Q: The target is a DUF3805 domain-containing protein from a Gammaproteobacteria bacterium: MKTFESNTWSINLPDDWDEEHDDEGVTLFNPHGSGALEISAVERDEVVDDGFLEFMAAEHLEAGAEPSEVEFGDFEGLEFGYGGDDDNYWREWYLRADNLMLYITYHCPLADEGGEDDEVDAILETLTLL

The starting antibody Fv, numbered sequentially along each chain, is: VH: QVQLQHSGGGLEQPGGSLRISCAASGFIFGFYSSSWVRQAPGKGLQWVSTIKSLTGELHYADSVRGRFTVSRDTSKNMVYLQMNSLRVEDTALYYCVKSRPRVAFWGQGTLVTVSS VL: DIQMTQSPATLSVSPGETVTLSCRASQSISRNLAWYRHKAGQAPMILVSGASTRASGAPARFSGSGYGTEFTLTITSLQSEDFAVYYCLQYLKSPRTFGQGTKVEVK

Co-folded model of the target and the binder:
Amino acid sequence: MKTFESNTWSINLPDDWDEEHDDEGVTLFNPHGSGALEISAVERDEVVDDGFLEFMAAEHLEAGAEPSEVEFGDFEGLEFGYGGDDDNYWREWYLRADNLMLYITYHCPLADEGGEDDEVDAILETLTLL
Amino acid sequence: QVQLQHSGGGLEQPGGSLRISCAASGFIFGFYSSSWVRQAPGKGLQWVSTIKSLTGELHYADSVRGRFTVSRDTSKNMVYLQMNSLRVEDTALYYCVKSRPRVAFWGQGTLVTVSS
Amino acid sequence: DIQMTQSPATLSVSPGETVTLSCRASQSISRNLAWYRHKAGQAPMILVSGASTRASGAPARFSGSGYGTEFTLTITSLQSEDFAVYYCLQYLKSPRTFGQGTKVEVK
């Protein structure tokens, strides 16, 4: 396991996972795997409450999606899963800790659905607020 | 059935104004970045403007800064480009793009023609 | 702005051939490079991201490589839909910038 660290949060990765950065966030992936885990953060002036998470997830909720309530390390929030019309399998999270919200997506080809799910869950369980 | 539906293109005079728009449907985009990319006749693709995903930060190509304004209405899943002080070189096919680093959805484009 | 330079500008080839397209960045962009195919009358289609990761839905005949400032796209066994313009795109920094394109046309 190795650690990726941002200014406000950190996560542990298996040694065979890699990363790419841009000016909006980070993409985490196994070069020999099938999918990508993309993480962006927003820091507020106040604590992220349930109302804020629901506001951020409104597009899903208004479409009738039923999220799972999840806890991953120091973070908690909502998870949505779906198979999109774009031939991908998607998992999407709106997670909070204190005044920080993480917007996280995972995607892989639809044919590979579920193959990395356990590993993705284990990675997310290491999320730490800094 | 993912769709990025364009509207508002057309013909305008130099110095004039147009507003083009893009309606997203058929997919839950969450907080994808929203961008406009254009292609002038005989030229390549050029990034024009972006609204960053979560922060809402606005970015513009130097050639349009101060003349174009990008905006969005998240409740309607709409993206807009207000184009003022149009120049002949703004003539192009304008694409709406919804994106994350490794995933992008593109509209079919709307033509803007600027000529006297 | 990060300038992206593609070569060759035009490539005349026959169906079934293997071709390699080049892209150079004016500064290191690590692996933050995507390749697009743009066929007239259609929206651009992403083929590769992260320099070497084939996008969902992209045919297996497309492969990318590179890191830093020099990148390539290889297309094996060209099909009729592959006669198009190809663009590289850096997505490390805003503004995102495209190369000027490589036109692949039938000989």

A: All structures and binding outcomes here come from computation, not measurement.

Q: The first trial puts aspartate in place of heavy-chain Phe29 and tyrosine in place of light-chain Arg31. What happens?

A: Predicted affinity falls sharply, so the starting design remains the reference. Heavy-chain Phe29 makes a backbone hydrogen bond to target Glu59, and light-chain Arg31 forms a salt bridge with target Asp18. The variant cannot be placed reliably, but adding negative charge and removing positive charge probably suits this acidic surface poorly.

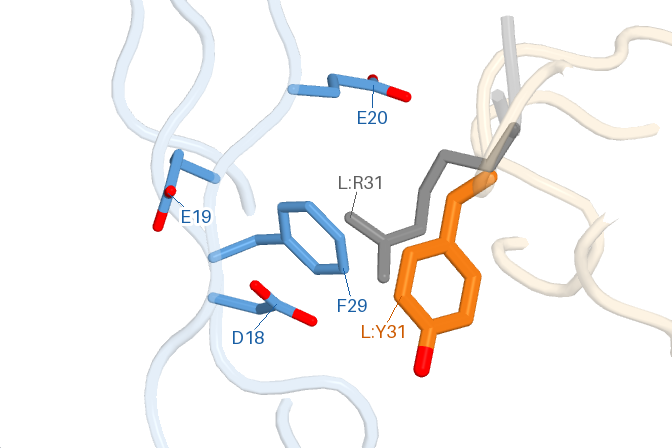
Tyrosine (orange) in place of light-chain Arg31 (gray), with target Asp18, Glu19, Glu20 and Phe29 (blue). Only one of the repeated predictions is pictured each time, with dashes for its possible hydrogen bonds; a bond that most other predictions lack is treated as absent in the text.

Q: What about serine in place of both heavy-chain Arg100 and light-chain Arg96?

A: The calculation strongly disfavors the pair and finds no dependable binding geometry. Heavy-chain Arg100, in CDR-H3, pairs with target Glu38 and hydrogen-bonds to target Ser40, whereas light-chain Arg96 only grazes the target. The first loss plausibly matters more, though it is not isolated.

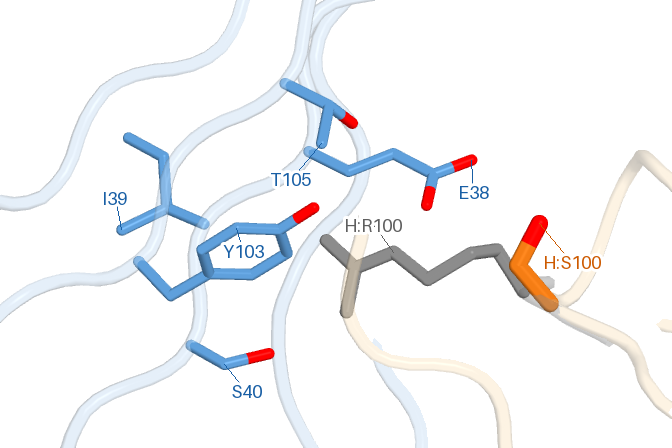
Serine in place of heavy-chain Arg100, with target Glu38, Ser40 and Tyr103.

Q: And leucine in place of heavy-chain Phe29, with aspartate in place of heavy-chain Phe105?

A: Predicted affinity decreases steeply. Heavy-chain Phe105 rests against target Asp86, so an aspartate there may be repelled, but the modelled complex is too uncertain to show new contacts.

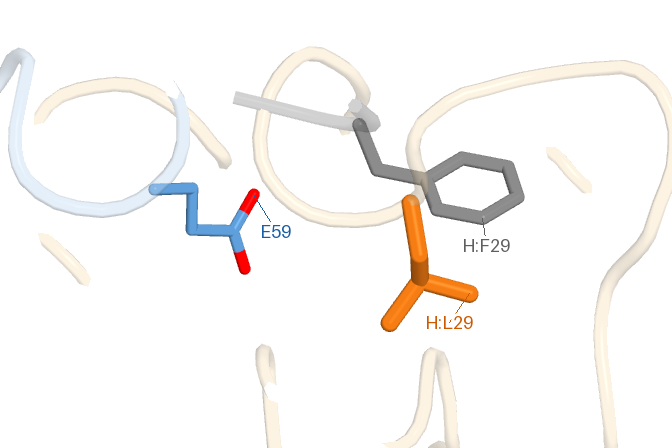
Leucine in place of heavy-chain Phe29, with target Glu59.

Q: How does glutamine in place of heavy-chain Phe27 fare alongside serine in place of heavy-chain Arg102?

A: The modelled interface deteriorates greatly. The glutamine gives up aromatic packing against target Tyr82 and Trp90. The serine hydrogen-bonds to target Glu38 but loses arginine's salt bridge to target Glu20 and its contact with target Phe29. Either loss could be responsible.

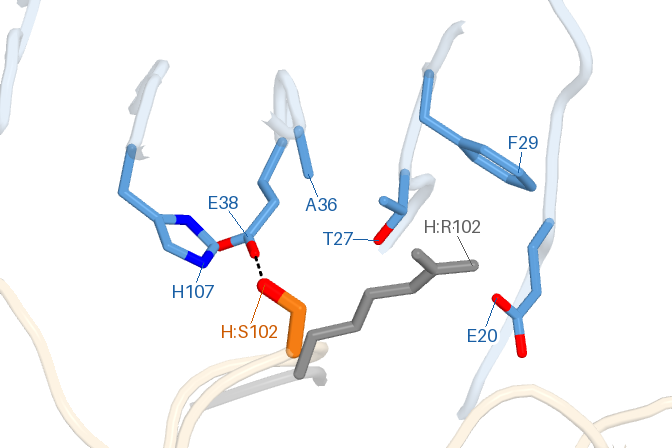
Serine in place of heavy-chain Arg102, with target Glu20, Phe29 and Glu38.

Q: What does proline in place of heavy-chain Phe31 do?

A: It is predicted to be highly deleterious. Proline still lies against target Met56 and Tyr103 and adds Tyr94, but the backbone hydrogen bond to Tyr103 disappears, as do those from heavy-chain Phe29 and Gly30 to target Glu59. Its ring restricts the backbone and removes the amide hydrogen, which may distort CDR-H1.

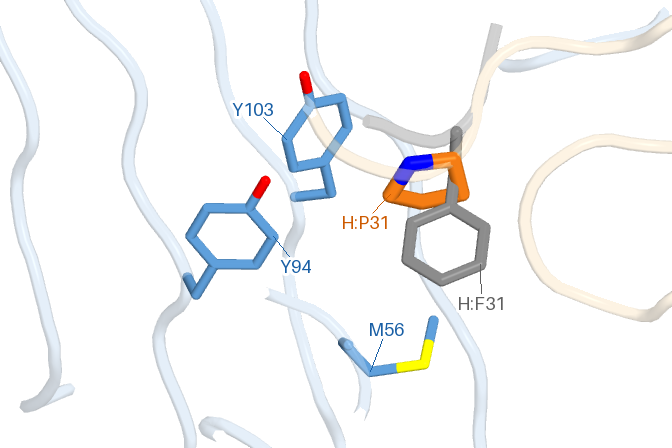
Proline in place of heavy-chain Phe31, with target Met56, Tyr94 and Tyr103.

Q: And aspartate in place of heavy-chain Ser53, with asparagine in place of light-chain Leu92?

A: Predicted affinity falls. The serine brushes target Glu24, while the aspartate holds no stable contact, perhaps through charge repulsion. Light-chain position 92 stays marginal either way. CDR-H1 contacts also shift, with heavy-chain Phe27 leaving target Trp90.

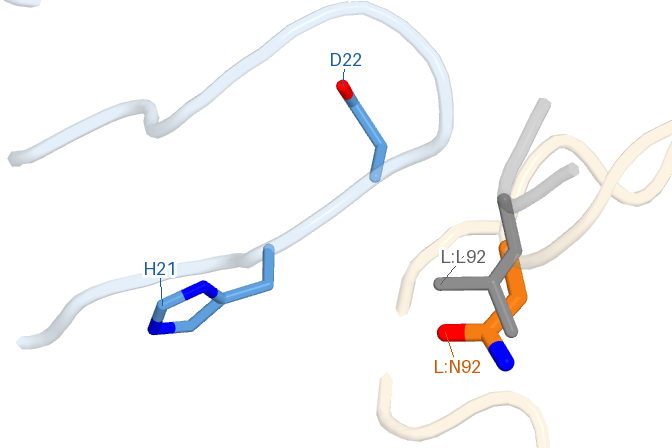
Asparagine in place of light-chain Leu92, with target His21 and Asp22.

Q: What comes of leucine in place of light-chain Asn32?

A: The calculation disfavors it. Asparagine hydrogen-bonds to the backbone of target His21, whereas leucine sets a nonpolar group against target Glu20 and Asp22. Light-chain Tyr91 also loses its bond to Glu20. This patch seems to prefer a polar partner.

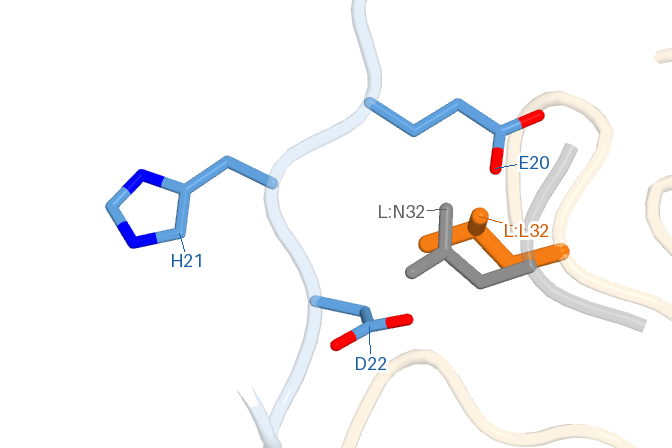
Leucine in place of light-chain Asn32, with target Glu20, His21 and Asp22.

Q: What about serine in place of heavy-chain Pro101?

A: Predicted affinity rises, and this design becomes the reference. Proline simply leans on target Glu38, while serine hydrogen-bonds to target Asp22. A small hydroxyl group may suit these acidic surroundings better. Two CDR-H1 backbone bonds to target Glu59 are lost, so they appear dispensable here.

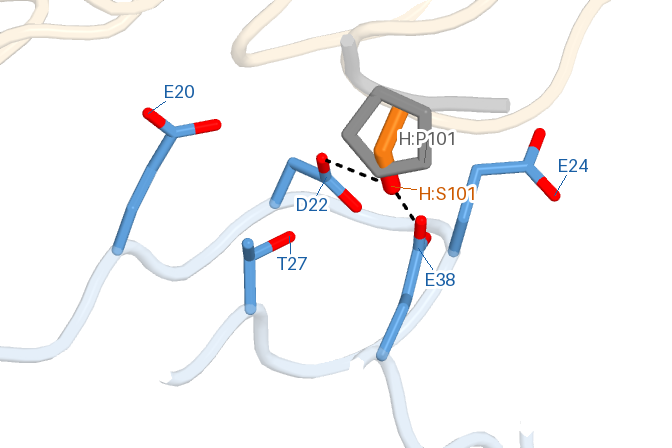
Serine in place of heavy-chain Pro101, with target Asp22, Thr27 and Glu38.

Q: How does tryptophan in place of heavy-chain Arg102 fare?

A: Predicted affinity decreases sharply. Tryptophan hydrogen-bonds to target Glu20 and touches target Thr27, Phe29, Ala36 and His107, but cannot keep the Glu20 salt bridge. Heavy-chain Phe27 also leaves target Tyr82 and Trp90. Together with the earlier serine here, this suggests that charge matters more than added packing.

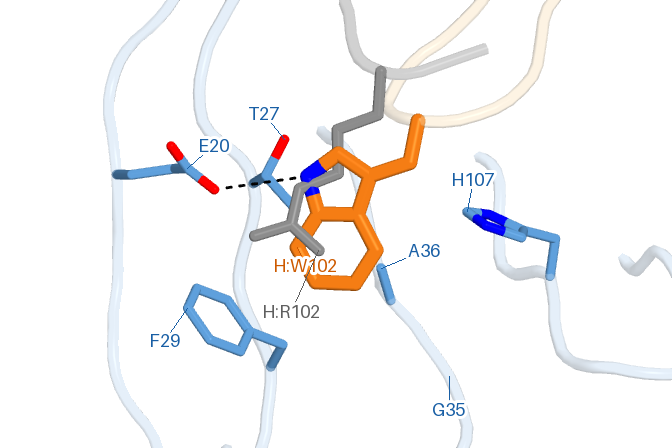
Tryptophan in place of heavy-chain Arg102, with target Glu20, Thr27, Phe29 and His107.

Q: And tryptophan in place of heavy-chain Tyr32, with lysine in place of light-chain Tyr91?

A: The modelled interface improves, and both substitutions enter the reference. The larger ring settles against target Trp90, which the tyrosine only skims in the previous reference. Light-chain position 91 trades its contacts with target Glu20 for a backbone-to-backbone hydrogen bond with target Asp23. Better packing and added positive charge could each help, but the trial cannot separate them.

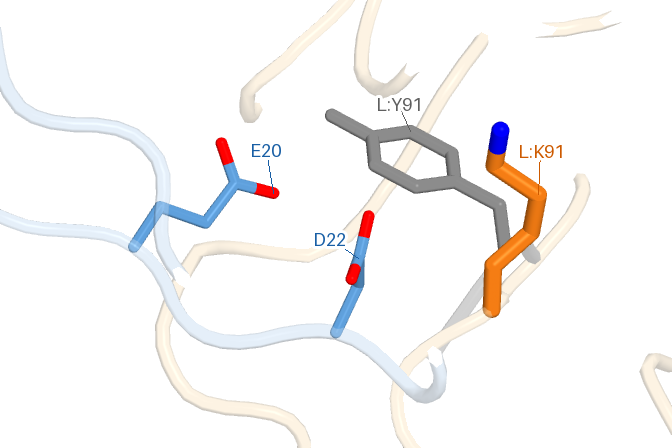
Lysine in place of light-chain Tyr91, with target Glu20 and Asp22.

Q: What happens with leucine in place of heavy-chain Phe31 and asparagine in place of heavy-chain Lys52?

A: The pair is predicted to be beneficial and is carried into the reference. Leucine keeps the packing against target Met56 and Tyr103, adds Tyr94, and makes a backbone hydrogen bond to Tyr103. Asparagine gives up lysine's hold on target Asp23 and scarcely reaches Glu24. The branched leucine may fit the hydrophobic patch better, although neither substitution is tested alone.

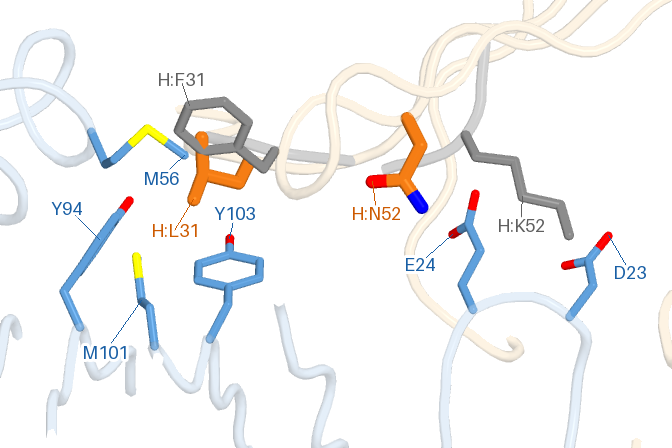
Leucine and asparagine in place of heavy-chain Phe31 and Lys52, with target Asp23, Glu24, Met56, Tyr94 and Tyr103.

Q: What about tyrosine in place of heavy-chain Leu31 and glycine in place of heavy-chain Val103?

A: This is strongly disfavored by the calculation. Tyrosine retains leucine's contacts and adds a hydrogen bond to the backbone of target Met56, while glycine loses valine's packing against target Trp90 and His107. A gap or a looser CDR-H3 could explain the result, but CDR-H1 contacts rearrange too, so the tyrosine may contribute.

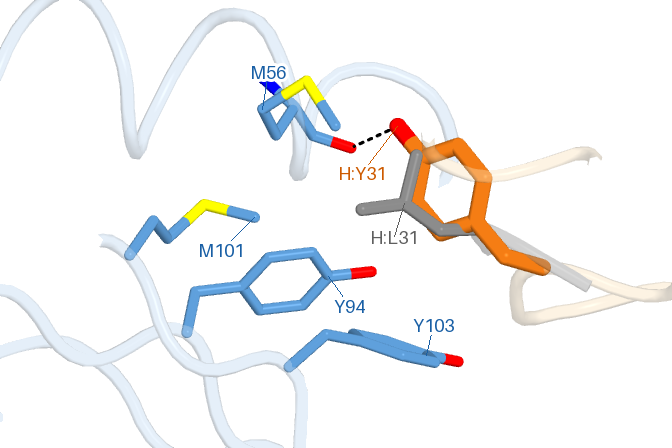
Tyrosine in place of heavy-chain Leu31, with target Met56, Tyr94 and Tyr103.

Q: And tyrosine in place of heavy-chain Trp32, with lysine in place of light-chain Arg31?

A: Predicted affinity decreases. Tyrosine still meets target Trp90, and lysine preserves the salt bridge to target Asp18. Elsewhere, bonds are both gained and lost, so the contacts offer no clear explanation.

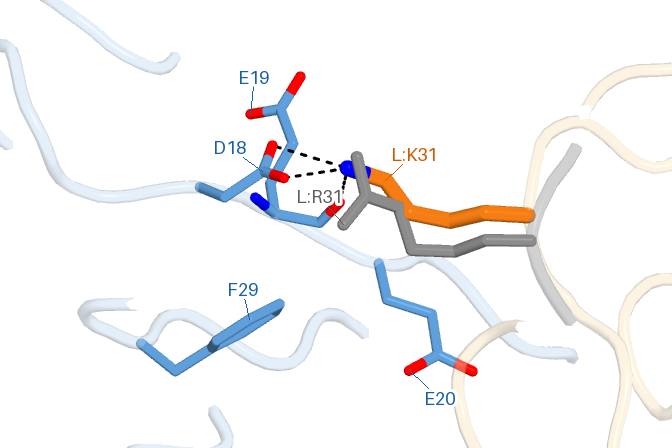
Lysine in place of light-chain Arg31, with target Asp18, Glu19 and Glu20.

Q: What does isoleucine in place of heavy-chain Arg100 do?

A: The modelled interface deteriorates. In the reference, arginine hydrogen-bonds to target Ser40 and Thr105 and to the backbone of target Glu38 and Tyr103. Isoleucine fits against target Trp90, Tyr103 and Thr105 but makes none of those bonds, suggesting that packing cannot replace the polar network.

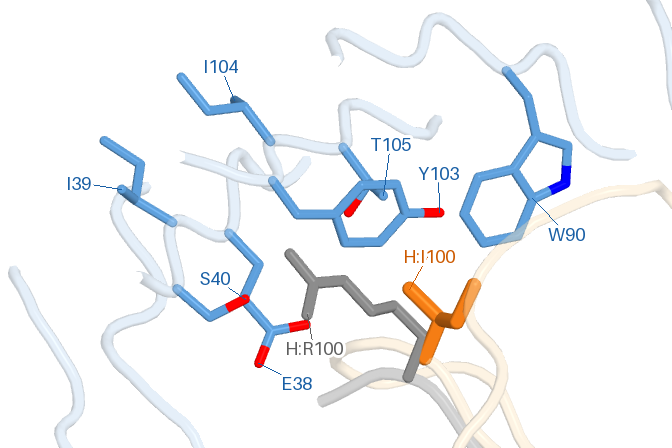
Isoleucine in place of heavy-chain Arg100, with target Glu38, Ser40, Trp90, Tyr103 and Thr105.

Q: How about aspartate in place of heavy-chain Gly30 and asparagine in place of heavy-chain Leu54?

A: Predicted affinity falls steeply. Aspartate keeps glycine's backbone bond to target Glu59 and adds hydrogen bonds, yet brings its charge close to target Glu59 and Glu92. Leucine covers target Ser40, Ala41, Val42, Met101 and Tyr103, of which asparagine retains only Val42. Repulsion and lost hydrophobic contact are both plausible causes.

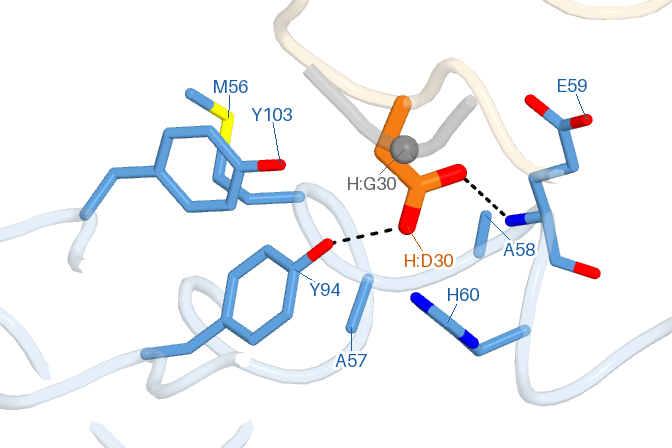
Aspartate in place of heavy-chain Gly30, with target Ala57, Glu59 and Tyr94.

Q: Which design is best overall?

A: It is the reference carrying heavy-chain Leu31, Trp32, Asn52 and Ser101 with light-chain Lys91. The calculation strongly favors it over the start, and its interface is predicted with confidence. Its sequence is: VH: QVQLQHSGGGLEQPGGSLRISCAASGFIFGLWSSSWVRQAPGKGLQWVSTINSLTGELHYADSVRGRFTVSRDTSKNMVYLQMNSLRVEDTALYYCVKSRSRVAFWGQGTLVTVSS VL: DIQMTQSPATLSVSPGETVTLSCRASQSISRNLAWYRHKAGQAPMILVSGASTRASGAPARFSGSGYGTEFTLTITSLQSEDFAVYYCLQKLKSPRTFGQGTKVEVK

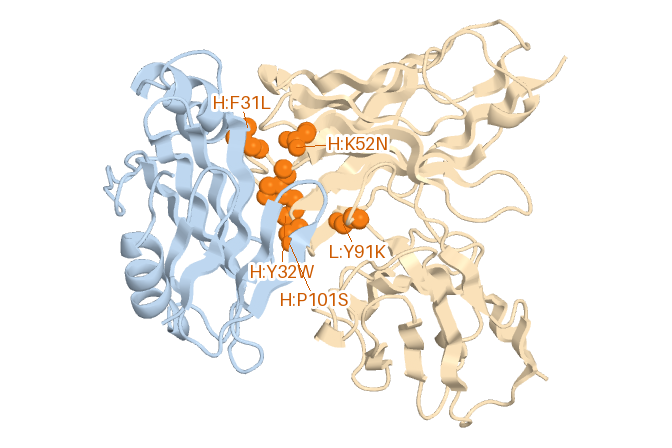
The final complex, with the target pale blue, the binder pale orange and side chains that differ from the start as orange spheres.

Q: What does this target want from a binder?

A: The predictions favor hydrophobic heavy-chain side chains over the target's nonpolar patches: Phe27, Trp32 and Val103 around target Trp90, Leu31 against target Met56, Tyr94 and Tyr103, and Leu54 over target Val42 and Met101.

Along the acidic stretches, they favor positive charges and hydrogen-bond donors. Single substitutions support heavy-chain Arg100 near target Glu38 and Ser40, a small polar serine at heavy-chain 101, heavy-chain Arg102 paired with target Glu20, and light-chain Asn32 beside target His21. Evidence for light-chain Arg31 and Lys91, as for most of the hydrophobic positions, comes from paired substitutions and is less certain.

The predictions argue against aspartate near the target's carboxylates, proline at heavy-chain 31, replacing either of those CDR-H3 arginines, and exchanging well-packed hydrophobic residues for polar ones or glycine.